# Mutations in a minibinder against glutamyl-tRNA amidotransferase

The starting design is a 93-residue helical minibinder, modelled with its second and third helices against a glutamyl-tRNA amidotransferase sequence from Candidatus Beckwithbacteria bacterium RBG_13_35_6.

Target sequence: MSIRNKILEDIITALKSQEKFKLEVLRYINSQIKYKEIELKRRQLNDKEVIEILISQLKKLDESLEMFNKGNRQDLIDKTNQEIEILKSYLPKQMSEEELEKKVVKLLAKHQEIKNPGQLIGLAVKELAGKADNKRIAEVVMTKIRMTG

Starting design: SLEEEAERLKKEVKDLYDKMMKIARKKPNSKELIKIFKEFKKLADKVIKFLDNLEKLKKVSKDKKKIDILIIQAKDIIELIVIYEGIEVIENN

Structure prediction before any mutation:
């Protein structure tokens, strides 16, 4: 089952069980998916494209957490963490450190013409989105660039 | 028939969407628009009841493929309603 279809099934379940908070979280993500699908002339998004939407939203939520921590708003912190856990449940299983290194080395070999570290990090994050922590991806890319550089 | 009910529900969603779009273009934050979103919620409940009935009928039906097609259609209708209700959430945020 695709991630897109699992989100729809969970929306229907949340509607039936009156899980209002989960419904609102999933409704927002579903709306972002559908807006992107309209932009792409009504083609259904694949799992990679849905993962990109999820990661973008997770990044925004992490930024919100930082702001709520500074304001000591524990109620908003708790809600934001709950939303993060819901969205993370749709991400694929995380890859091992060894697997991550292999993928990064392969990507760098494929794009030897690119010298800008930020551009290489961007490509790696886009390809590996949701399968590894973005900070860890960036660290591995920078490590491998220095070794080849 | 079940097929006729599915088509009627699909038409109801389309008609309500067209009404929403006419109102939104002229009066984007009106009380009339709020009433339309309340109508979408009622329509979602109606489609969920139809879906629940289809799932019960599938358990005893000899023609499970026909019922599965209708279940897919009912779920697609619910997705459209959720999207249209999501327009309200996005505009109010």
């Amino acid at each position: 089952m695709s991630i897109r279809n699992k989100i729809l099934e969970d929306i229907i379940t949340a509607l039936k069980s009156q899980e209002k908070f989960k419904l609102e979280v999933l409704r927002y993500i579903n709306s972002q998916i559908k807006y992107k699908e309209i932009e792409l002339k009504r083609r259904q998004l694949n799992d990679k494209e849905v993962i990109e939407i999820l990661i973008s939203q997770l990044k925004k939520l992490d930024e919100s957490l930082e702001m709520f921590n500074k304001g000591n708003r524990q109620d908003l912190i708790d809600k934001t963490n709950q939303e993060i856990e819901i969205l993370k449940s749709y991400l694929p299983k995380q890859m091992s450190e060894e697997e991550l290194e292999k993928k990064v080395v392969k990507l760098l070999a494929k794009h030897q013409e690119i010298k800008n570290p930020g551009q290489l990090i961007g490509l790696a994050v886009k390809e590996l989105a949701g399968k590894a922590d973005n900070k860890r991806i960036a660290e591995v890319v920078m490590t491998k660039i220095r070794m080849t550089g | 028939s079940l097929e006729e009910e599915a088509e009627r529900l699909k038409k109801e969603v389309k008609d309500l969407y067209d009404k929403m779009m006419k109102i939104a273009r002229k009066k984007p934050n009106s009380k009339e628009l709020i009433k339309i979103f309340k109508e979408f919620k009622k329509l979602a409940d109606k489609v969920i009841k139809f879906l629940d009935n289809l799932e019960k009928l599938k358990k005893v039906s000899k023609d499970k493929k026909k019922i599965d097609i209708l279940i897919i259609q009912a779920k697609d209708i619910i997705e459209l309603i959720v999207i249209y209700e999501g327009i309200e959430v996005i505009e109010n945020n």

Binder Ile48, Ile78 and Val82 cover a hydrophobic patch formed by target Ile11, Ile12 and Leu15. Around it, salt bridges join binder Asp52 and Glu55 to target Lys16, and binder Lys75, Glu79 and Glu85 to target Glu9, Arg4 and Arg27, respectively.

All structures and effects are computational predictions, untested by experiment. Each candidate is made from, and compared with, the best design so far, called the parent.

## 1. D52E

D52E makes the modelled interaction weaker. In the parent, Asp52 on helix 2 pairs with target Lys16. Glutamate keeps the charge but adds a methylene group, and the candidate cannot be placed reliably, suggesting that side-chain length matters here.

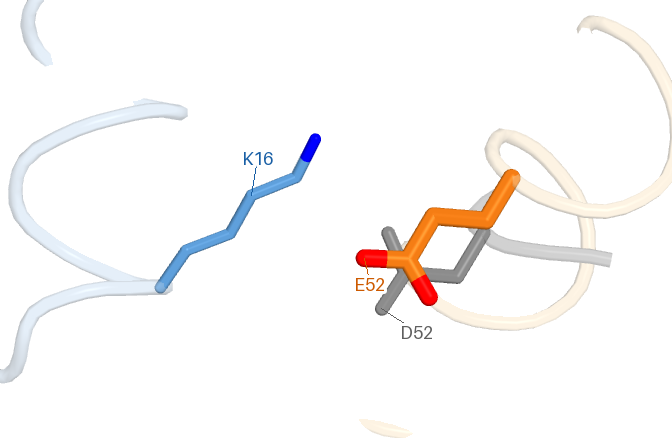
D52E beside target Lys16, with the old side chain in gray, the new one in orange and the target residue in blue. Dashes in these pictures mark polar contacts in a single prediction; only those that persist from model to model count as bonds in the text.

## 2. E39L/K75M

With E39L/K75M, the modelled interaction gets much weaker. Binder Glu39 has no stable target contact, whereas binder Lys75 pairs with target Glu9 and lies against Ile12. Methionine cannot form that salt bridge, which may explain why no reliable complex emerges, although neither mutation is tested alone.

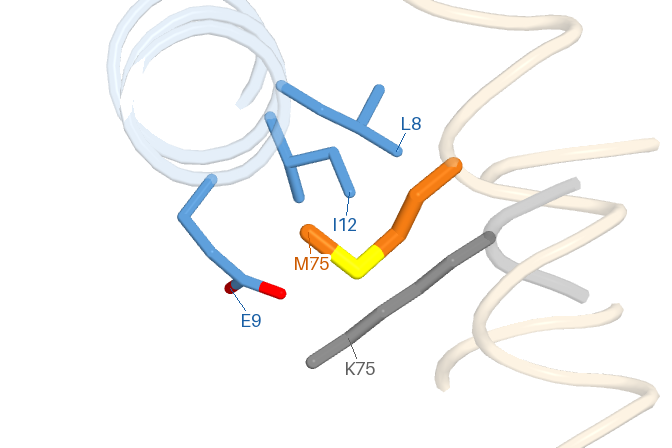
K75M laid onto the parent's pose, with target Leu8, Glu9 and Ile12.

## 3. V47A/L80D

V47A/L80D strengthens the modelled interaction, and this candidate becomes the parent. Neither binder position, 47 on helix 2 or 80 on helix 3, touches the target consistently before or after, so their contacts do not explain the gain.

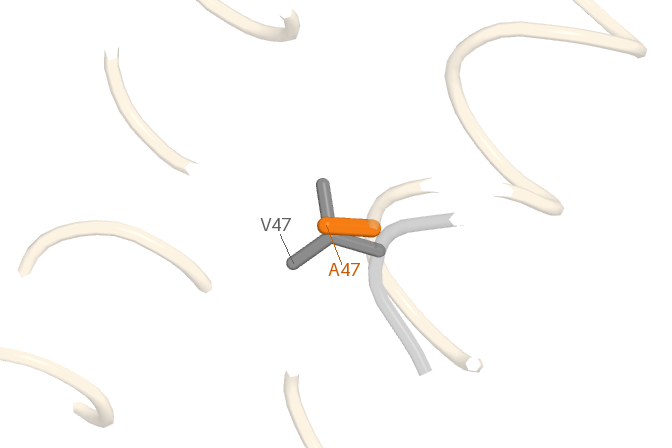
V47A, with no target residue close enough to draw.

## 4. L51I/E55I

The modelled interaction becomes much weaker with L51I/E55I. On the parent's helix 2, Leu51 rests against target Ile12, while Glu55 now only grazes target Lys16. The candidate's placement is uncertain; two β-branched side chains and a lost charge may disturb the fit of this helix face.

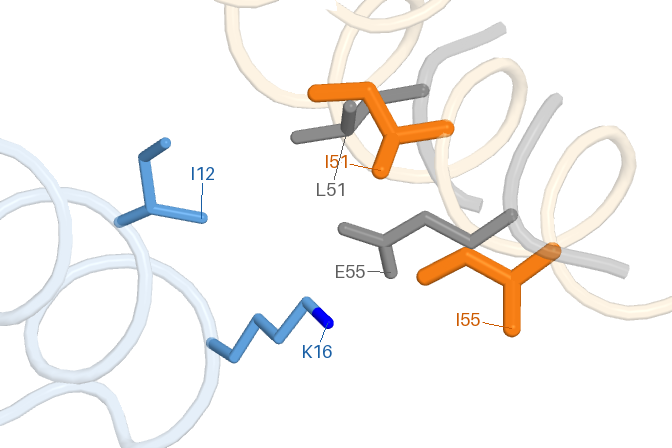
L51I/E55I with target Ile12 and Lys16.

## 5. L51Q/E79S

L51Q/E79S greatly weakens the modelled interaction. The parent's Glu79 bridges target Arg4 and Lys34, hydrogen-bonds to Asn30 and touches Leu8. Serine is short and uncharged, while glutamine puts a polar group where binder Leu51 meets target Ile12. Either change could account for the lack of a dependable binding arrangement.

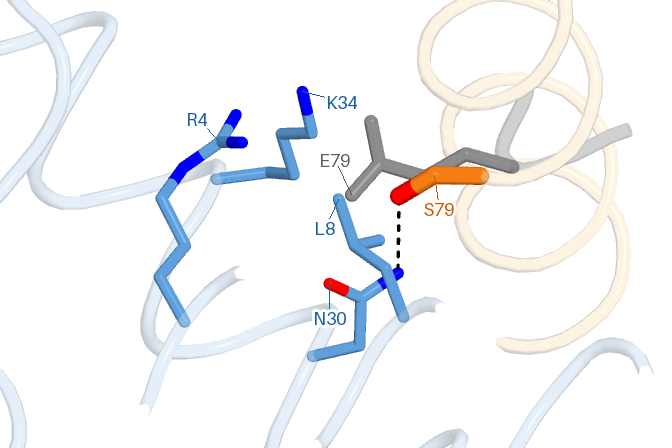
E79S with target Arg4, Leu8, Asn30 and Lys34.

## 6. I83F

With I83F, the modelled interaction gets stronger, and the mutation is carried forward. On binder helix 3, Ile83 contacts only target Lys34, whereas Phe83 also reaches Ser31, Tyr35 and Ile38. The larger aromatic ring probably covers surface that isoleucine leaves exposed. Nearby, target Lys34 switches its salt bridge from binder Glu79 to Asp80, and Glu79 loses its contacts with target Asn30.

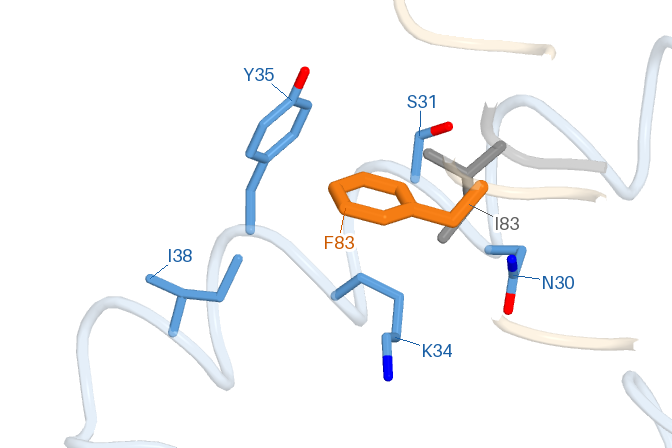
I83F with target Asn30, Ser31, Lys34, Tyr35 and Ile38.

## 7. E85R/I90N

E85R/I90N leaves the modelled interaction much weaker. Binder Glu85 pairs with target Arg27, which the like-charged Arg85 scarcely reaches. In the binder's terminal loop, Asn90 loses the contact Ile90 makes with target Tyr35, and binder Glu91 comes close to target Glu24. Lost contacts and charge repulsion may both contribute.

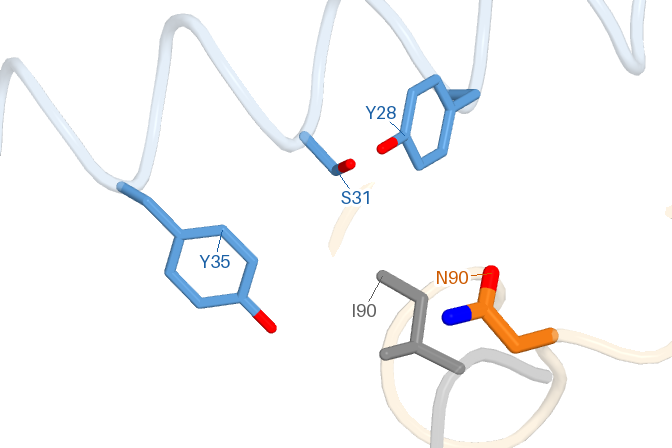
I90N with target Tyr28, Ser31 and Tyr35.

## 8. E79K

A much weaker modelled interaction follows from E79K. The parent's Glu79 pairs with target Arg4 and lies against Leu8 and Lys34. No reliable complex is predicted with lysine, plausibly because it brings a positive charge between two basic target residues.

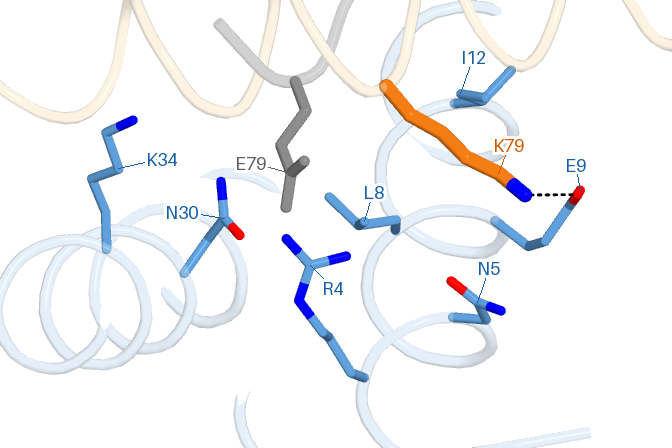
E79K with surrounding target residues, including Arg4, Leu8 and Lys34.

## 9. K75Y

K75Y makes the modelled interaction far weaker. Binder Lys75 offers a charged tip to target Glu9 and an aliphatic stem to Ile12; with tyrosine, the binder's position becomes uncertain. Both tyrosine and the earlier methionine are neutral, suggesting that nonpolar contact cannot replace the charge.

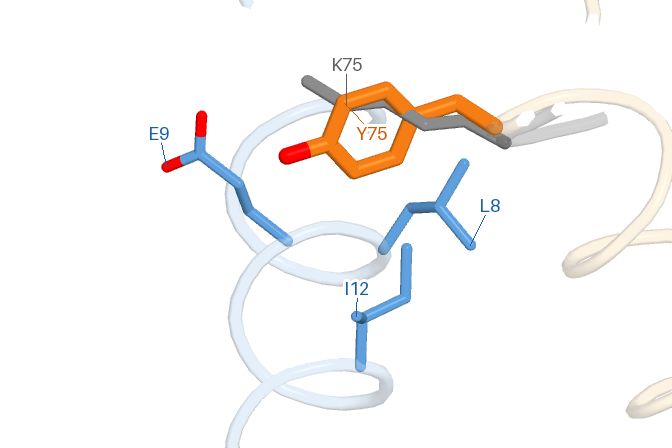
K75Y with target Leu8, Glu9 and Ile12.

## 10. I48T/D80W

The modelled interaction weakens with I48T/D80W. Binder Ile48 touches target Leu15 and Lys16, but the smaller, polar threonine retains only Leu15. Binder Trp80 leans on target Lys34 in place of a salt bridge. Binder Glu79 picks up that bridge and a backbone hydrogen bond with target Asn30, apparently without offsetting the losses.

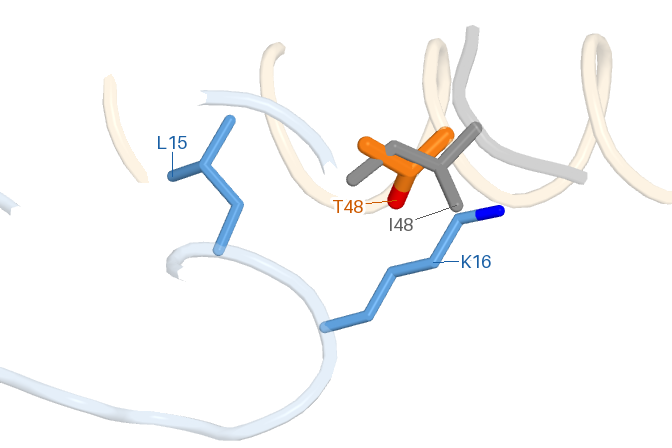
I48T with target Leu15 and Lys16.

## 11. G86I

G86I leaves the modelled interaction essentially unchanged, so the parent keeps glycine. Gly86 on binder helix 3 only brushes target Arg27, whereas isoleucine sits against Arg27, Tyr28 and Ser31. There is room for a side chain, but the added contacts bring no evident benefit.

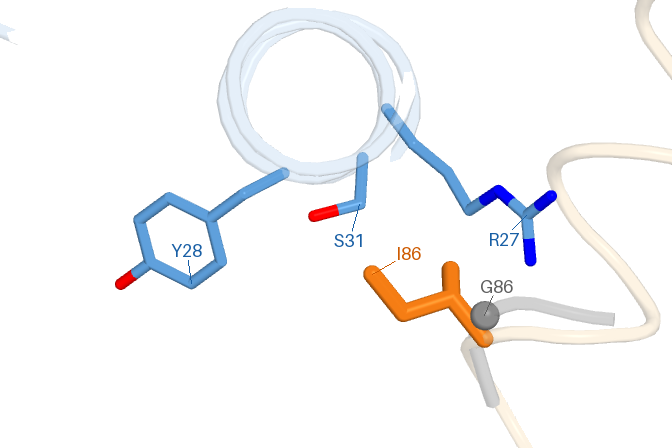
G86I with target Arg27, Tyr28 and Ser31.

## 12. I48V

With I48V, the modelled interaction gets weaker. Binder Val48 still contacts target Leu15 and Lys16, so no lost partner explains the result. Having one carbon fewer, it may cover them less fully, a reading also consistent with the earlier threonine.

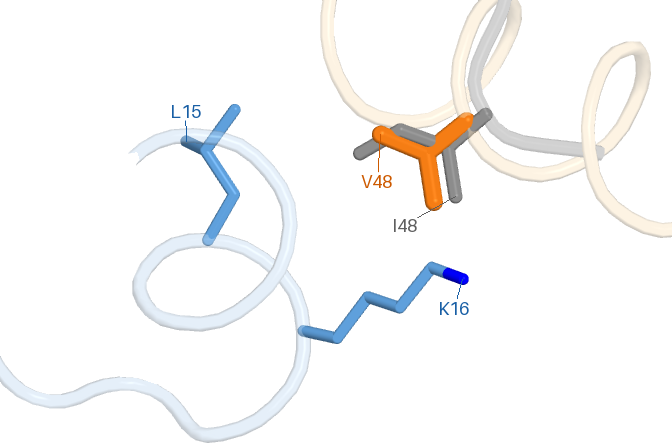
I48V with target Leu15 and Lys16.

## 13. L51M/D52T

L51M/D52T sharply weakens the modelled interaction. Binder Met51 preserves leucine's contact with target Ile12, but Thr52 reduces the salt bridge with target Lys16 to a glancing touch. The lost charge pair is a plausible cause, though methionine may contribute.

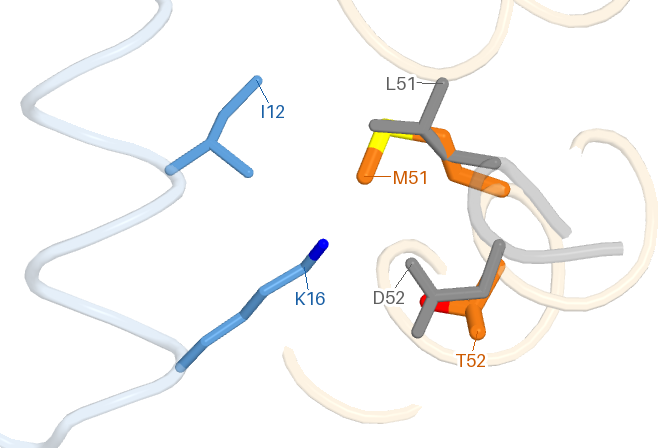
L51M/D52T with target Ile12 and Lys16.

## 14. V82R/E85D

The modelled interaction is far weaker with V82R/E85D. Binder Val82 nestles against target Ile11 and Arg27, with a backbone hydrogen bond to the latter, which also pairs with binder Glu85. The candidate has no dependable placement. Arginine may crowd this site and repel target Arg27, while the shorter aspartate may reach it poorly.

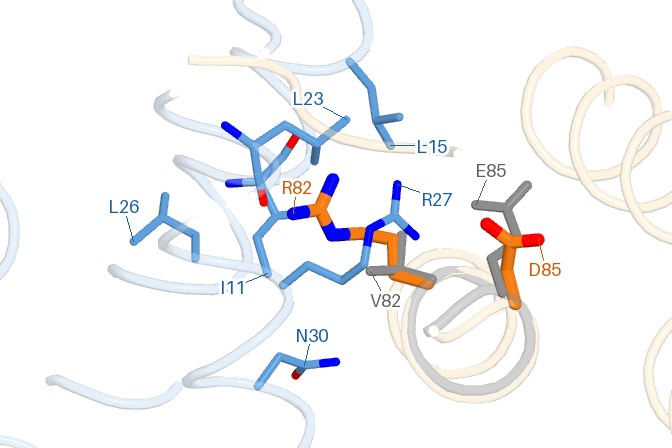
V82R/E85D laid onto the parent's pose, with target residues including Ile11, Leu15 and Arg27.

## 15. F37K/I72K

F37K/I72K gives a stronger modelled interaction, and both mutations enter the parent. Lysines replace hydrophobic residues on binder helices 2 and 3, but neither position has a persistent target contact before or after. The effect may be indirect and cannot be assigned to either mutation.

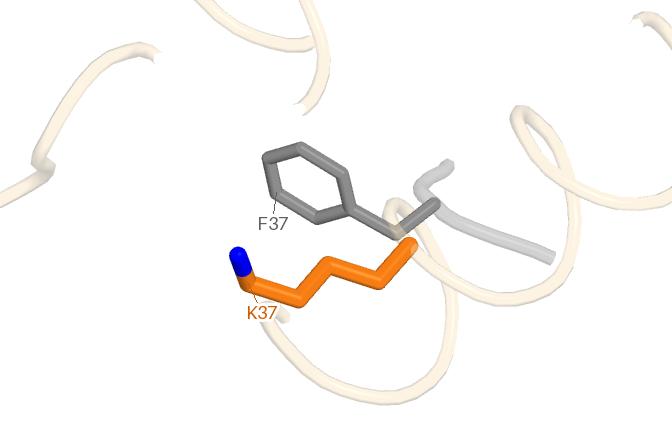
F37K, with no target residue near enough to show.

## 16. E79M

E79M weakens the modelled interaction. Binder Met79 touches target Arg4, Leu8 and Asn30, and binder Lys75 gains contact with Leu8, but glutamate's salt bridge to Arg4 is gone. The extra packing appears to be worth less than the charge pair.

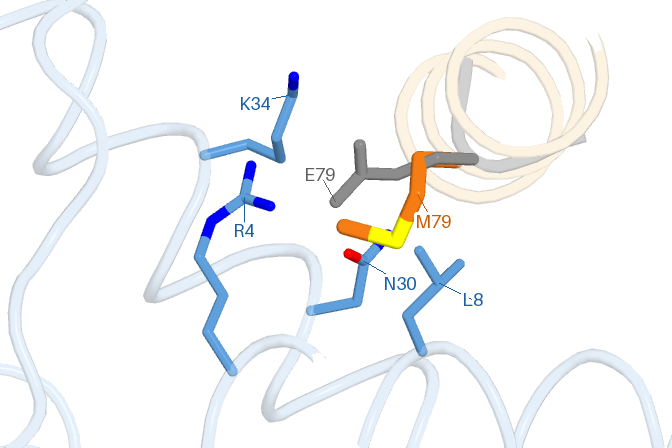
E79M with target Arg4, Leu8, Asn30 and Lys34.

## 17. E79R/E85Y

With E79R/E85Y, the modelled interaction gets much weaker. Binder Arg79 still touches target Leu8 but sits near the positive Arg4 and Lys34, while binder Tyr85 rests on target Arg27. Both positions lose their salt bridges, which probably compounds the repulsion. Binder Val82 also loses its backbone hydrogen bond to target Arg27, and binder Phe83 its contact with target Ile38.

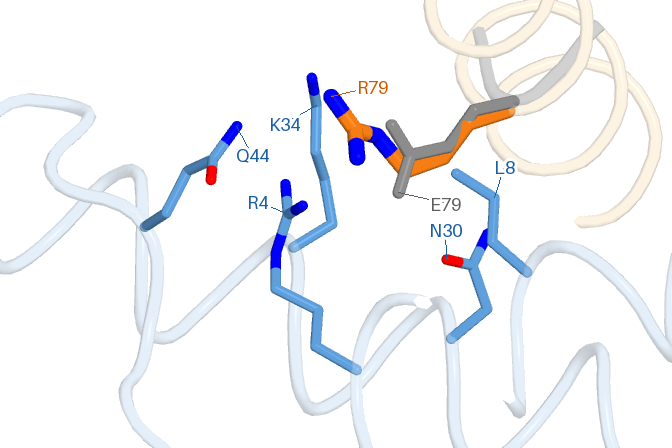
E79R with target Arg4, Leu8, Asn30, Lys34 and Gln44.

## The final design and the target's preferences

Candidate 15 is the best overall, carrying F37K/V47A/I72K/L80D/I83F. Its interface is predicted with confidence, and its modelled interaction is much stronger than that of the starting design.

Final design: SLEEEAERLKKEVKDLYDKMMKIARKKPNSKELIKIKKEFKKLADKAIKFLDNLEKLKKVSKDKKKIDILIKQAKDIIEDIVFYEGIEVIENN

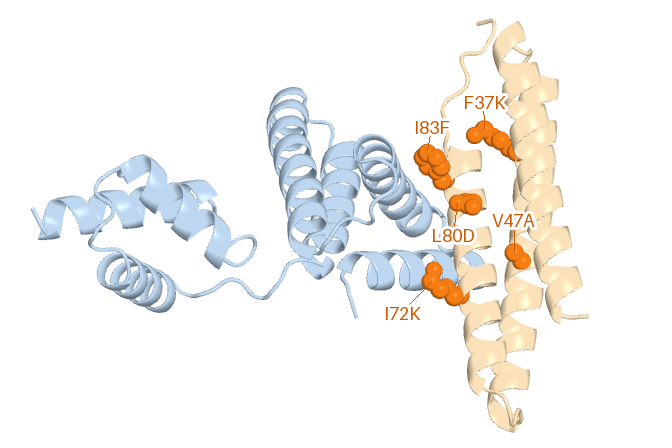
The final complex, with the target in pale blue, the binder in pale orange and side chains that differ from the start as orange spheres.

The predictions favor a hydrophobic center, with binder Ile48, Leu51, Ile78 and Val82 covering target Ile11, Ile12 and Leu15. An aromatic ring at binder position 83 extends the interface toward target Tyr35 and Ile38. Around this center they favor complementary charges: binder Asp52, Glu79, Asp80 and Glu85 opposite target Lys16, Arg4, Lys34 and Arg27, respectively, and binder Lys75 opposite target Glu9.

Single mutations in the binder argue against shrinking Ile48, lengthening Asp52, replacing Lys75 with a neutral aromatic residue, and neutralizing or, especially, reversing the charge of Glu79. Paired mutations suggest, less directly, keeping Leu51 and avoiding positive residues at positions 82 and 85. Extra contact alone, as at binder position 86, is not enough: the predictions favor close nonpolar packing that leaves the target's surrounding charges paired.